Designing a minibinder against a TetR family transcriptional regulator

Target, a TetR family transcriptional regulator: MSRETLLADAVEHFARHGIGDASLRSIATAIGTSHRMLIYHFGSRDGLLAEVVRTVEQQQRDLLAQLDAEDLSVEQQAEQFWRRVTEASLVYGPLFFELSAHAMQGLPHTEALKADLITVWLPPLTDLCVKAGVPPDQAPAYARLGLAAARGLLFDLLLTDDRPAVDEASALLNRLFTLPSPS

Starting binder: GISFLEIMFYFQQAMMIKAAMDDDDDDDPELIERERRVLLRIIEHKLENGDLTEVQRRMLEYLADILRS

In silico complex, binder last:
């Protein structure tokens, strides 16, 4: 079984069941392979989990390539991208938050994820806020607030399944970022 | 109209694509170029046909400029 197939099977398994404290041997059984095969391809449990982190981070990019391969108008591509991004977020969101918790604990498989979760996003998001009209001295705080709010709304949706309430909260955030432009 | 969450996903995708374009060691530059073109087309469609506030328009224009560069 190829490395790519084993990785995809592991990600799908973890998306449904979580990682928890599962041993590499129990993971191998769950995805229909051997402990030896996982060691051969990934080196260790930490090696496998590090690849899982990378895969979760890259998941939504694959959707763009899939949409390009389909016979869709640009209007259909826009509608399908948002629908599929939303669906993917619901499927992989629990795994994303579990891996985030591992990063908070300092677990080795998440070393790269720490920067990728917050710090790497703040400079370009600050720039986006400035371009949108936020005063530069306030823009870092707006960027941090925006990122935290997006993550928190997804977290809320995953726990409550209350789409109308989450949509109402999101609408308040739209108003926050629609301050009048200086003239 | 476009939601705050939708803009944040466009932002995330644009930054990931830009980082991949700037990384000479990336495995598949043709795939990255396809992703860039599709996302740019989607954003331009929203700019032309979306019911956008001025703030939302400025955000999407900035993301489109990043993808064009």
């Amino acid at each position: 079984m190829s490395r790519e197939t084993l990785l995809a099977d592991a990600v799908e398994h973890f998306a449904r069941h979580g990682i928890g404290d599962a041993s590499l041997r129990s993971i191998a059984t769950a995805i229909g392979t051997s402990h030896r095969m996982l060691i051969y391809h990934f080196g260790s449990r930490d090696g496998l989990l590090a690849e899982v982190v990378r895969t979760v981070e890259q998941q939504q990019r694959d959707l763009l390539a899939q949409l390009d391969a389909e016979d869709l108008s640009v209007e259909q591509q826009a509608e399908q991208f948002w629908r599929r991004v939303t669906e993917a977020s619901l499927v992989y969101g629990p795994l994303f938050f579990e891996l985030s918790a591992h990063a908070m604990q300092g677990l080795p498989h998440t070393e790269a994820l720490k920067a990728d979760l917050i710090t790497v996003w703040l400079p370009p998001l600050t720039d986006l806020c400035v371009k949108a009209g936020v005063p530069p001295d306030q823009a870092p705080a707006y960027a941090r607030l925006g990122l935290a709010a997006a993550r928190g709304l997804l977290f809320d949706l995953l726990l409550t399944d209350d789409r109308p309430a989450v949509d109402e909260a999101s609408a308040l955030l739209n108003r926050l970022f629609t301050l009048p432009s200086p003239s | 109209g476009i939601s705050f969450l939708e803009i944040m996903f466009y932002f995330q995708q644009a930054m990931m694509i830009k980082a991949a374009m700037d990384d000479d060691d990336d495995d598949d530059p043709e795939l990255i170029e396809r992703e860039r073109r599709v996302l740019l087309r989607i954003i331009e469609h929203k700019l032309e046909n979306g019911d956008l506030t001025e703030v939302q328009r400025r955000m999407l224009e900035y993301l489109a400029d990043i993808l064009r560069s």

All structures and binding effects here were predicted from computer models, and none was measured.

(1) Carrying p.Gln12Ala/p.His45Tyr, the binder was predicted to bind like the starting design, which remained the incumbent, or best design so far. In binder helix 1, Ala12 still touched target Trp121. In helix 2, the larger Tyr45 kept histidine's contacts with target Val74 and Glu75 and also reached Ala78, without net benefit.

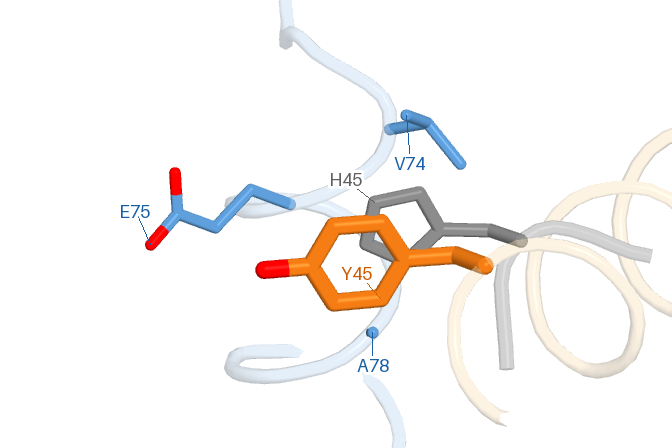
Binder p.His45Tyr beside target Val74, Glu75 and Ala78, with the old side chain gray, the new one orange and target residues blue. Only one of the repeated predictions is pictured each time, with dashes for its possible hydrogen bonds; the description keeps to bonds found in a majority of the models.

(2) The swaps p.Arg58Pro/p.Leu63Val weakened predicted binding and were dropped. In binder helix 3, Arg58 had rested against target Lys131 and Ala132, but proline only grazed Lys131. The shorter Val63 scarcely reached target Leu128. Proline lacks the amide hydrogen a helix needs, making it a plausible culprit.

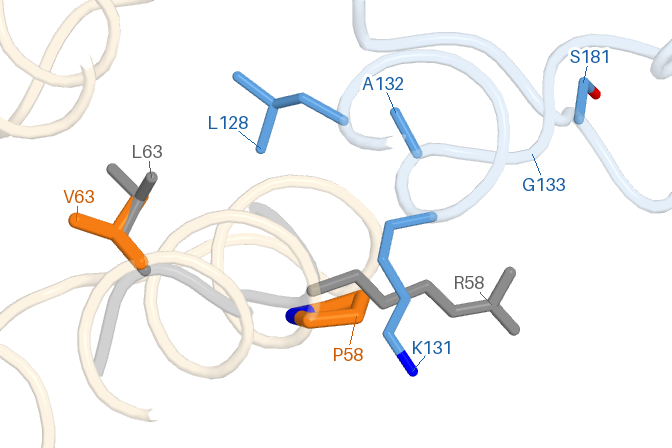
Binder p.Arg58Pro/p.Leu63Val near target Leu128, Lys131 and Ala132.

(3) All told, the p.Leu5Asn/p.Tyr62Phe variant bound no differently in the model and was not kept. Binder Leu5 had nestled against target Ala150 and Leu153, which polar asparagine merely brushed. Binder Phe62 preserved tyrosine's contacts with target Asp127, Leu128 and Lys131, suggesting that the hydroxyl was dispensable.

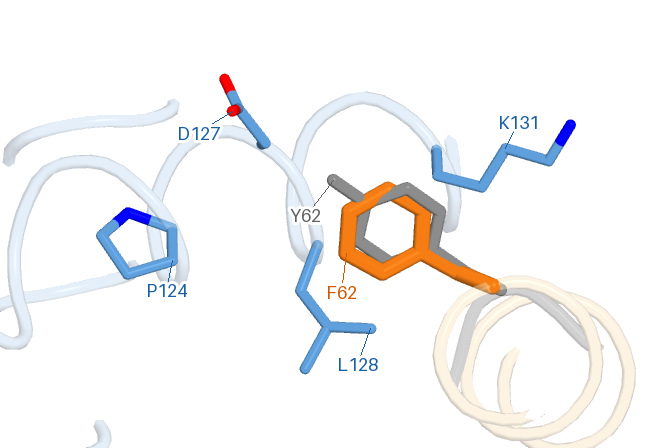
Binder p.Tyr62Phe beside target Asp127, Leu128 and Lys131.

(4) For p.Met16Gln/p.His45Tyr, computed binding was on par with the incumbent's, so neither swap was retained. Binder Met16 had lain against target Glu57, Arg61 and Trp121. Glutamine traded that packing for a hydrogen bond to the Glu57 backbone, perhaps an even exchange. Binder Tyr45 again reached target Ala78.

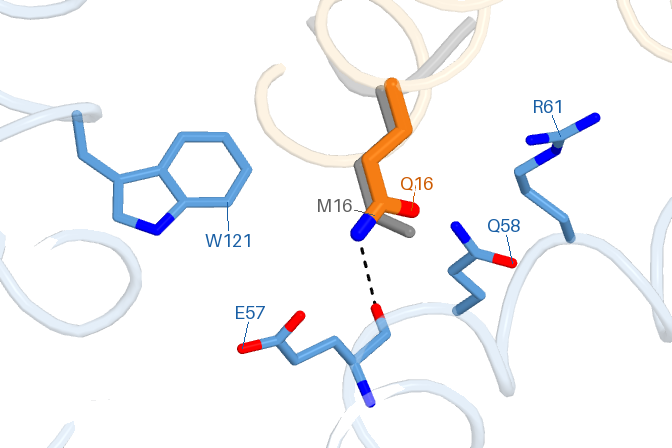
Binder p.Met16Gln near target Glu57, Arg61 and Trp121.

(5) Modelling p.Gln13Asp/p.Tyr62Met gave severely impaired binding, and the variant was discarded. Binder Gln13 had hydrogen-bonded to target Gln60 and leaned on Arg61, while Tyr62 had covered target Leu128. The variant could not be placed reliably, so contacts could not explain the loss. Aspartate's charge may have been costly near target Leu64 and Phe81.

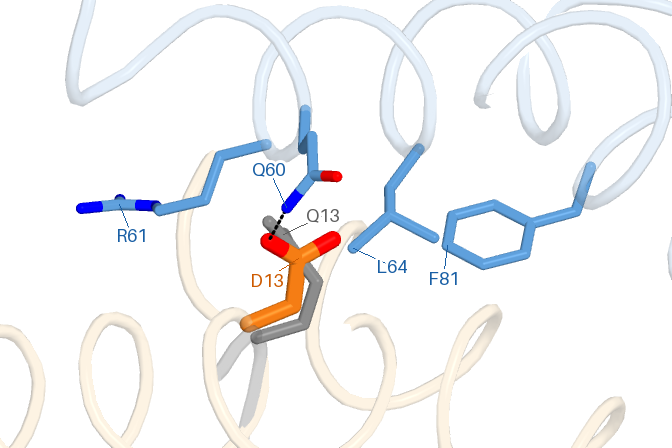
Binder p.Gln13Asp with target Gln60, Arg61, Leu64 and Phe81.

(6) With p.Leu5Gly/p.Phe11Leu, the binder was expected to bind worse than the incumbent, which stayed. Binder Gly5 gave up target Ala150 and Leu153, and Leu11 held target Pro124, Leu125 and Leu128 but lost Trp121. Since asparagine had been tolerated at position 5, glycine's poor helix propensity or the missing aromatic ring seemed likelier causes than the loss of Leu5's packing.

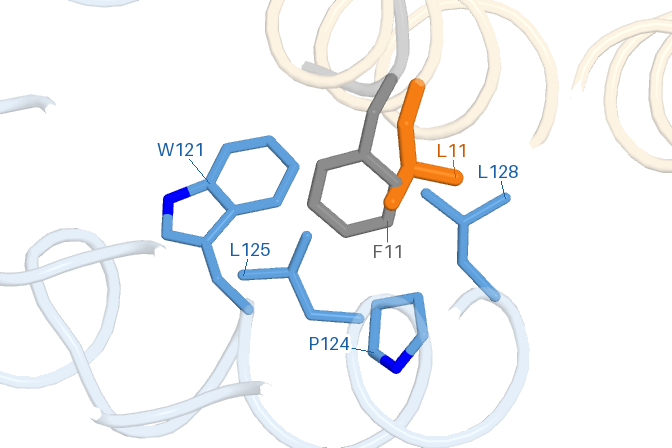
Binder p.Phe11Leu among target Trp121, Pro124, Leu125 and Leu128.

(7) The combination p.Glu35Ser/p.Val38Arg/p.Glu54Ser/p.Tyr62Glu left predicted binding essentially unchanged and was set aside. Binder Ser35 replaced a salt bridge to target Arg61 with a hydrogen bond to its backbone. Where valine had only packed, binder Arg38 bonded to the backbone of target Leu64, Ala65 and Leu67. Binder Glu62 formed a salt bridge with target Lys131 but sat near like-charged Asp127, and position 54 made no lasting contact before or after. Gains and losses may have cancelled.

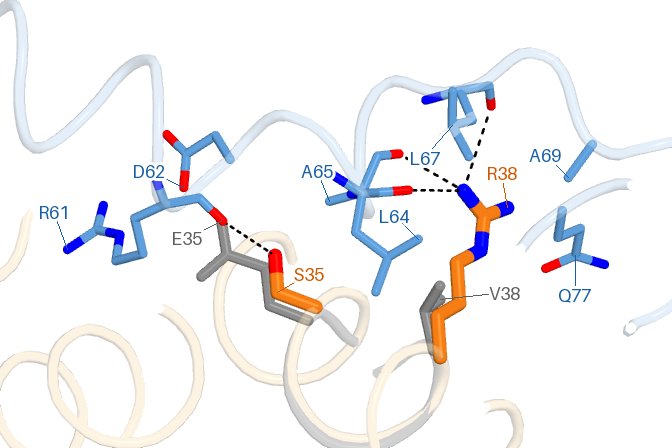
Binder p.Val38Arg/p.Glu35Ser along target Arg61, Leu64, Ala65 and Leu67.

(8) Overall, the p.Glu6Lys/p.Gln13Met/p.Arg58His/p.Met59Ser variant bound far more weakly in the model and was rejected. Binder Lys6 still met target Trp82, and Met13 lost the hydrogen bond to target Gln60 but reached Leu64 and Phe81. Helix 3 loosened: His58 hardly touched target Lys131 and Ala132, while Ser59 gave up methionine's hold on Leu128, Ala132 and Phe177. That lost packing was a plausible cause, though no swap was isolated.

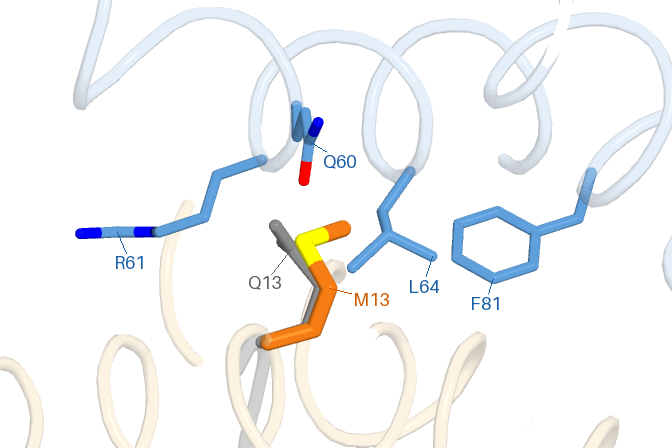
Binder p.Gln13Met beside target Gln60, Arg61, Leu64 and Phe81.

(9) For p.Phe4Trp/p.Leu39Lys, predicted binding was weaker than the incumbent's, and both swaps were dropped. Binder Trp4 kept phenylalanine's contacts with target Gly146, Ala150, Leu173 and Phe177 and added hydrogen bonds involving Gly146 and Ser170. Binder Lys39 still touched target Leu64, but brought a charge to that nonpolar side chain, which may have outweighed the new bonds.

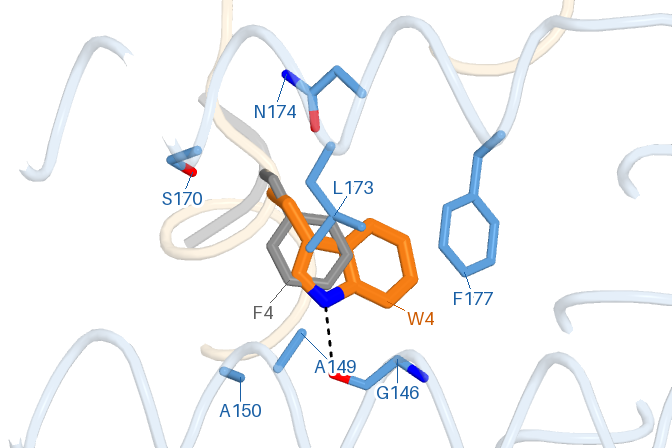
Binder p.Phe4Trp among target Gly146, Ala150, Ser170, Leu173 and Phe177.

(10) The model for p.Phe9Tyr/p.Met15Gln indicated unaltered binding, so the incumbent stood. Binder Tyr9 stayed against target Trp82 and Val85, lost Gln60 and hydrogen-bonded to Ser89. Binder Gln15 lay against target Trp121 and Pro124 as methionine had, suggesting that this site tolerated a polar group.

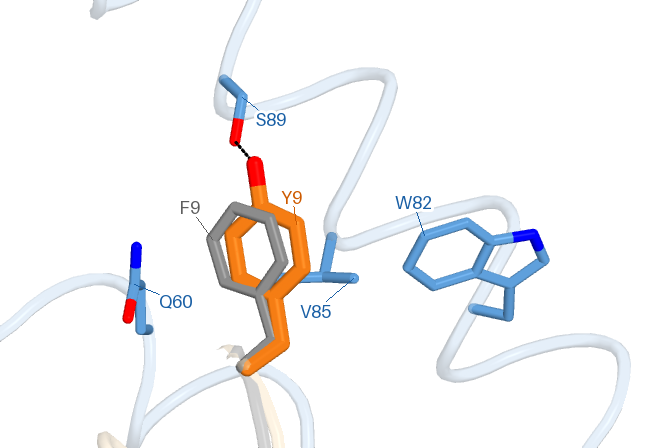
Binder p.Phe9Tyr near target Gln60, Trp82, Val85 and Ser89.

(11) Carrying p.Gln13Met/p.His45Tyr, the binder was predicted to bind better and became the incumbent. Binder Met13 exchanged the hydrogen bond to target Gln60 for nonpolar contact with Leu64 and Phe81, and Tyr45 added target Ala78. Tyr45 had brought no net gain in variants 1 and 4, so Met13 was the likelier contributor. By inference, variant 8 had suffered from its other swaps.

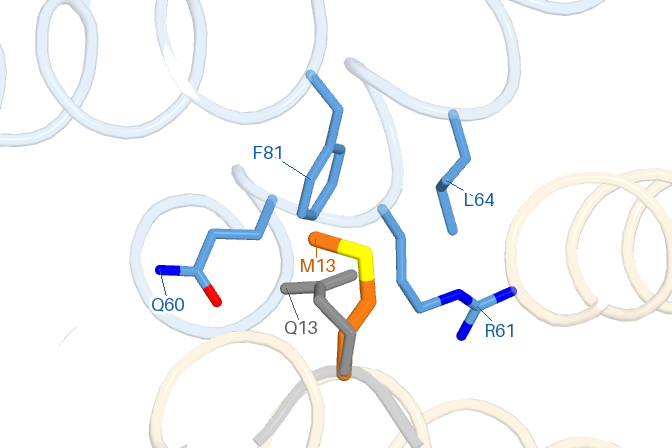
Binder p.Gln13Met with target Gln60, Leu64 and Phe81.

(12) The pair p.Leu39Tyr/p.Arg41Tyr greatly weakened computed binding and was discarded. Binder Tyr39 left target Leu64 for Phe81, while binder Tyr10 lost its own contact with Phe81. Binder Tyr41 kept arginine's contact with target Val74, reached Ala78 and hydrogen-bonded to Glu75. Despite those additions, the bulky rings may have crowded the interface.

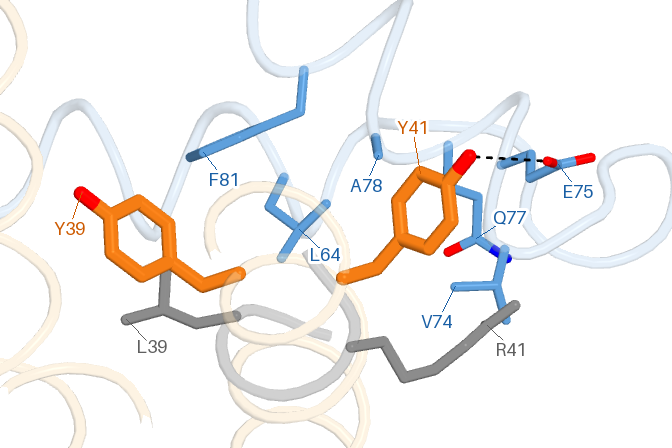
Binder p.Arg41Tyr/p.Leu39Tyr near target Leu64, Val74, Glu75, Ala78 and Phe81.

(13) All told, the p.Gln12Met/p.Met16Gln/p.Arg34Lys/p.Val55Ala variant bound more strongly in the model and took over as incumbent. Binder Met12 offered target Trp121 a more hydrophobic partner than glutamine, while Gln16 left Trp121 and hydrogen-bonded to the target's Glu57 backbone. Binder Lys34 still touched target Asp68 but lost the salt bridge. Binder Ala55 kept target Thr178 and added Ala132, perhaps letting helix 3 sit closer. No single swap could be credited.

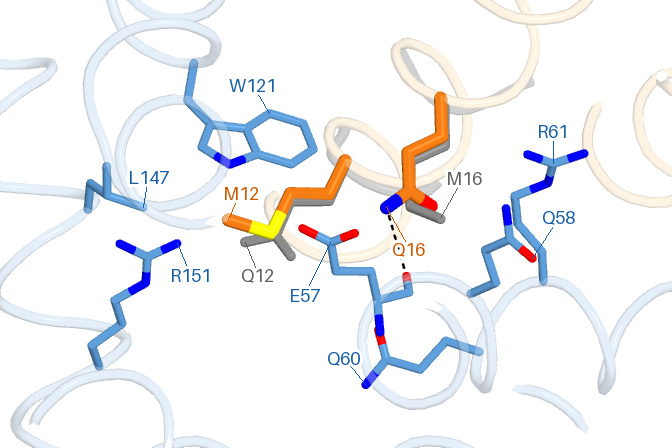
Binder p.Met16Gln/p.Gln12Met near target Glu57, Arg61 and Trp121.

(14) With p.Phe9Tyr/p.Gln16Ala, expected binding was level with the incumbent's, and neither swap was kept. Binder Tyr9 again added a hydrogen bond to target Ser89. Binder Ala16 still touched target Arg61 but lost the bond to Glu57. Either these changes offset each other or neither bond mattered much.

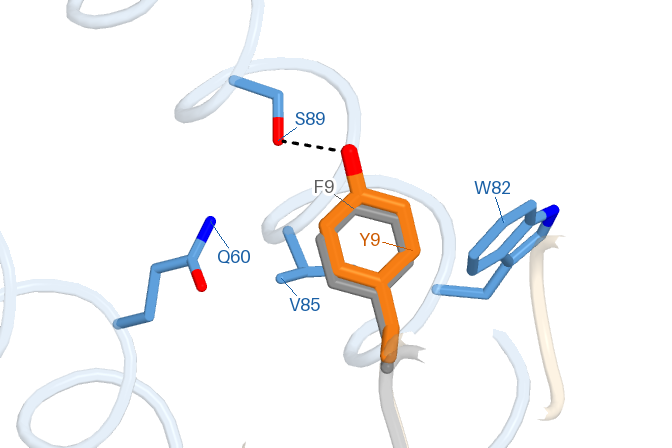
Binder p.Phe9Tyr beside target Trp82, Val85 and Ser89.

(15) Modelling p.Glu35Gln/p.Leu63Thr gave improved binding, and both swaps were carried forward. Binder Glu35 had formed a salt bridge with target Arg61 but lay near negatively charged Asp62. Neutral glutamine hydrogen-bonded to Arg61 and stayed against Leu64, plausibly relieving the repulsion, although it was not tested alone. Binder Thr63 only skimmed target Leu128, so leucine's contact there appeared expendable.

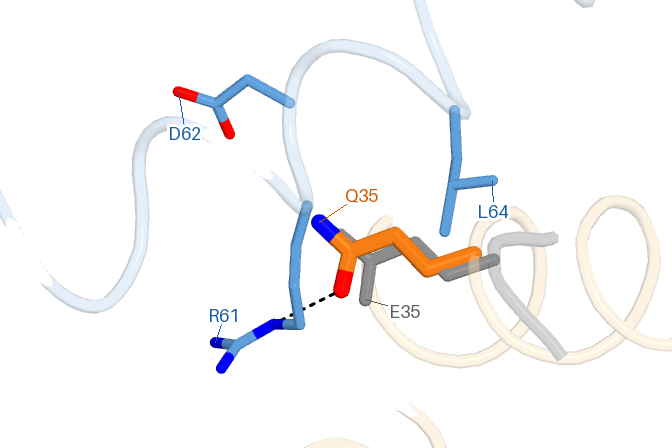
Binder p.Glu35Gln beside target Arg61, Asp62 and Leu64.

Variant 15 was the best design overall, predicted to bind far better than the start. It combined the swaps of variants 11, 13 and 15.

Final binder: GISFLEIMFYFMMAMQIKAAMDDDDDDDPELIEKQRRVLLRIIEYKLENGDLTEAQRRMLEYTADILRS

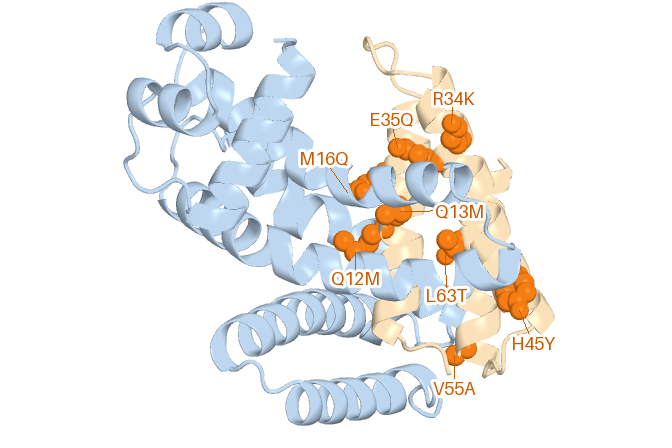
The final complex, with the target pale blue, the binder pale orange and side chains that differ from the start as orange spheres.

The predictions favor a largely hydrophobic binder helix 1. Phe4 lay against target Leu173 and Phe177, Met8 against Leu125 and Leu147, Phe9 against Phe81, Trp82 and Val85, and Phe11 against Pro124, Leu125 and Leu128. Methionine appeared to suit binder position 12, by target Trp121, and position 13, by Leu64 and Phe81.

In binder helix 2, the models favor aliphatic Leu39 and Ile42 against target Leu64 and Phe81 respectively, and neutral, polar Gln35 beside Arg61 and Asp62. In helix 3, they favor retaining Arg58 and Met59 along target Leu128, Lys131 and Ala132, while small residues were acceptable at binder positions 55 and 63.

The binder swaps to treat warily, each seen only alongside others, are helix-disrupting Gly5 and Pro58, charged Asp13 and Lys39, smaller side chains at 11, 58 and 59, and paired tyrosines at 39 and 41. Extra hydrogen bonds did not reliably improve predicted binding.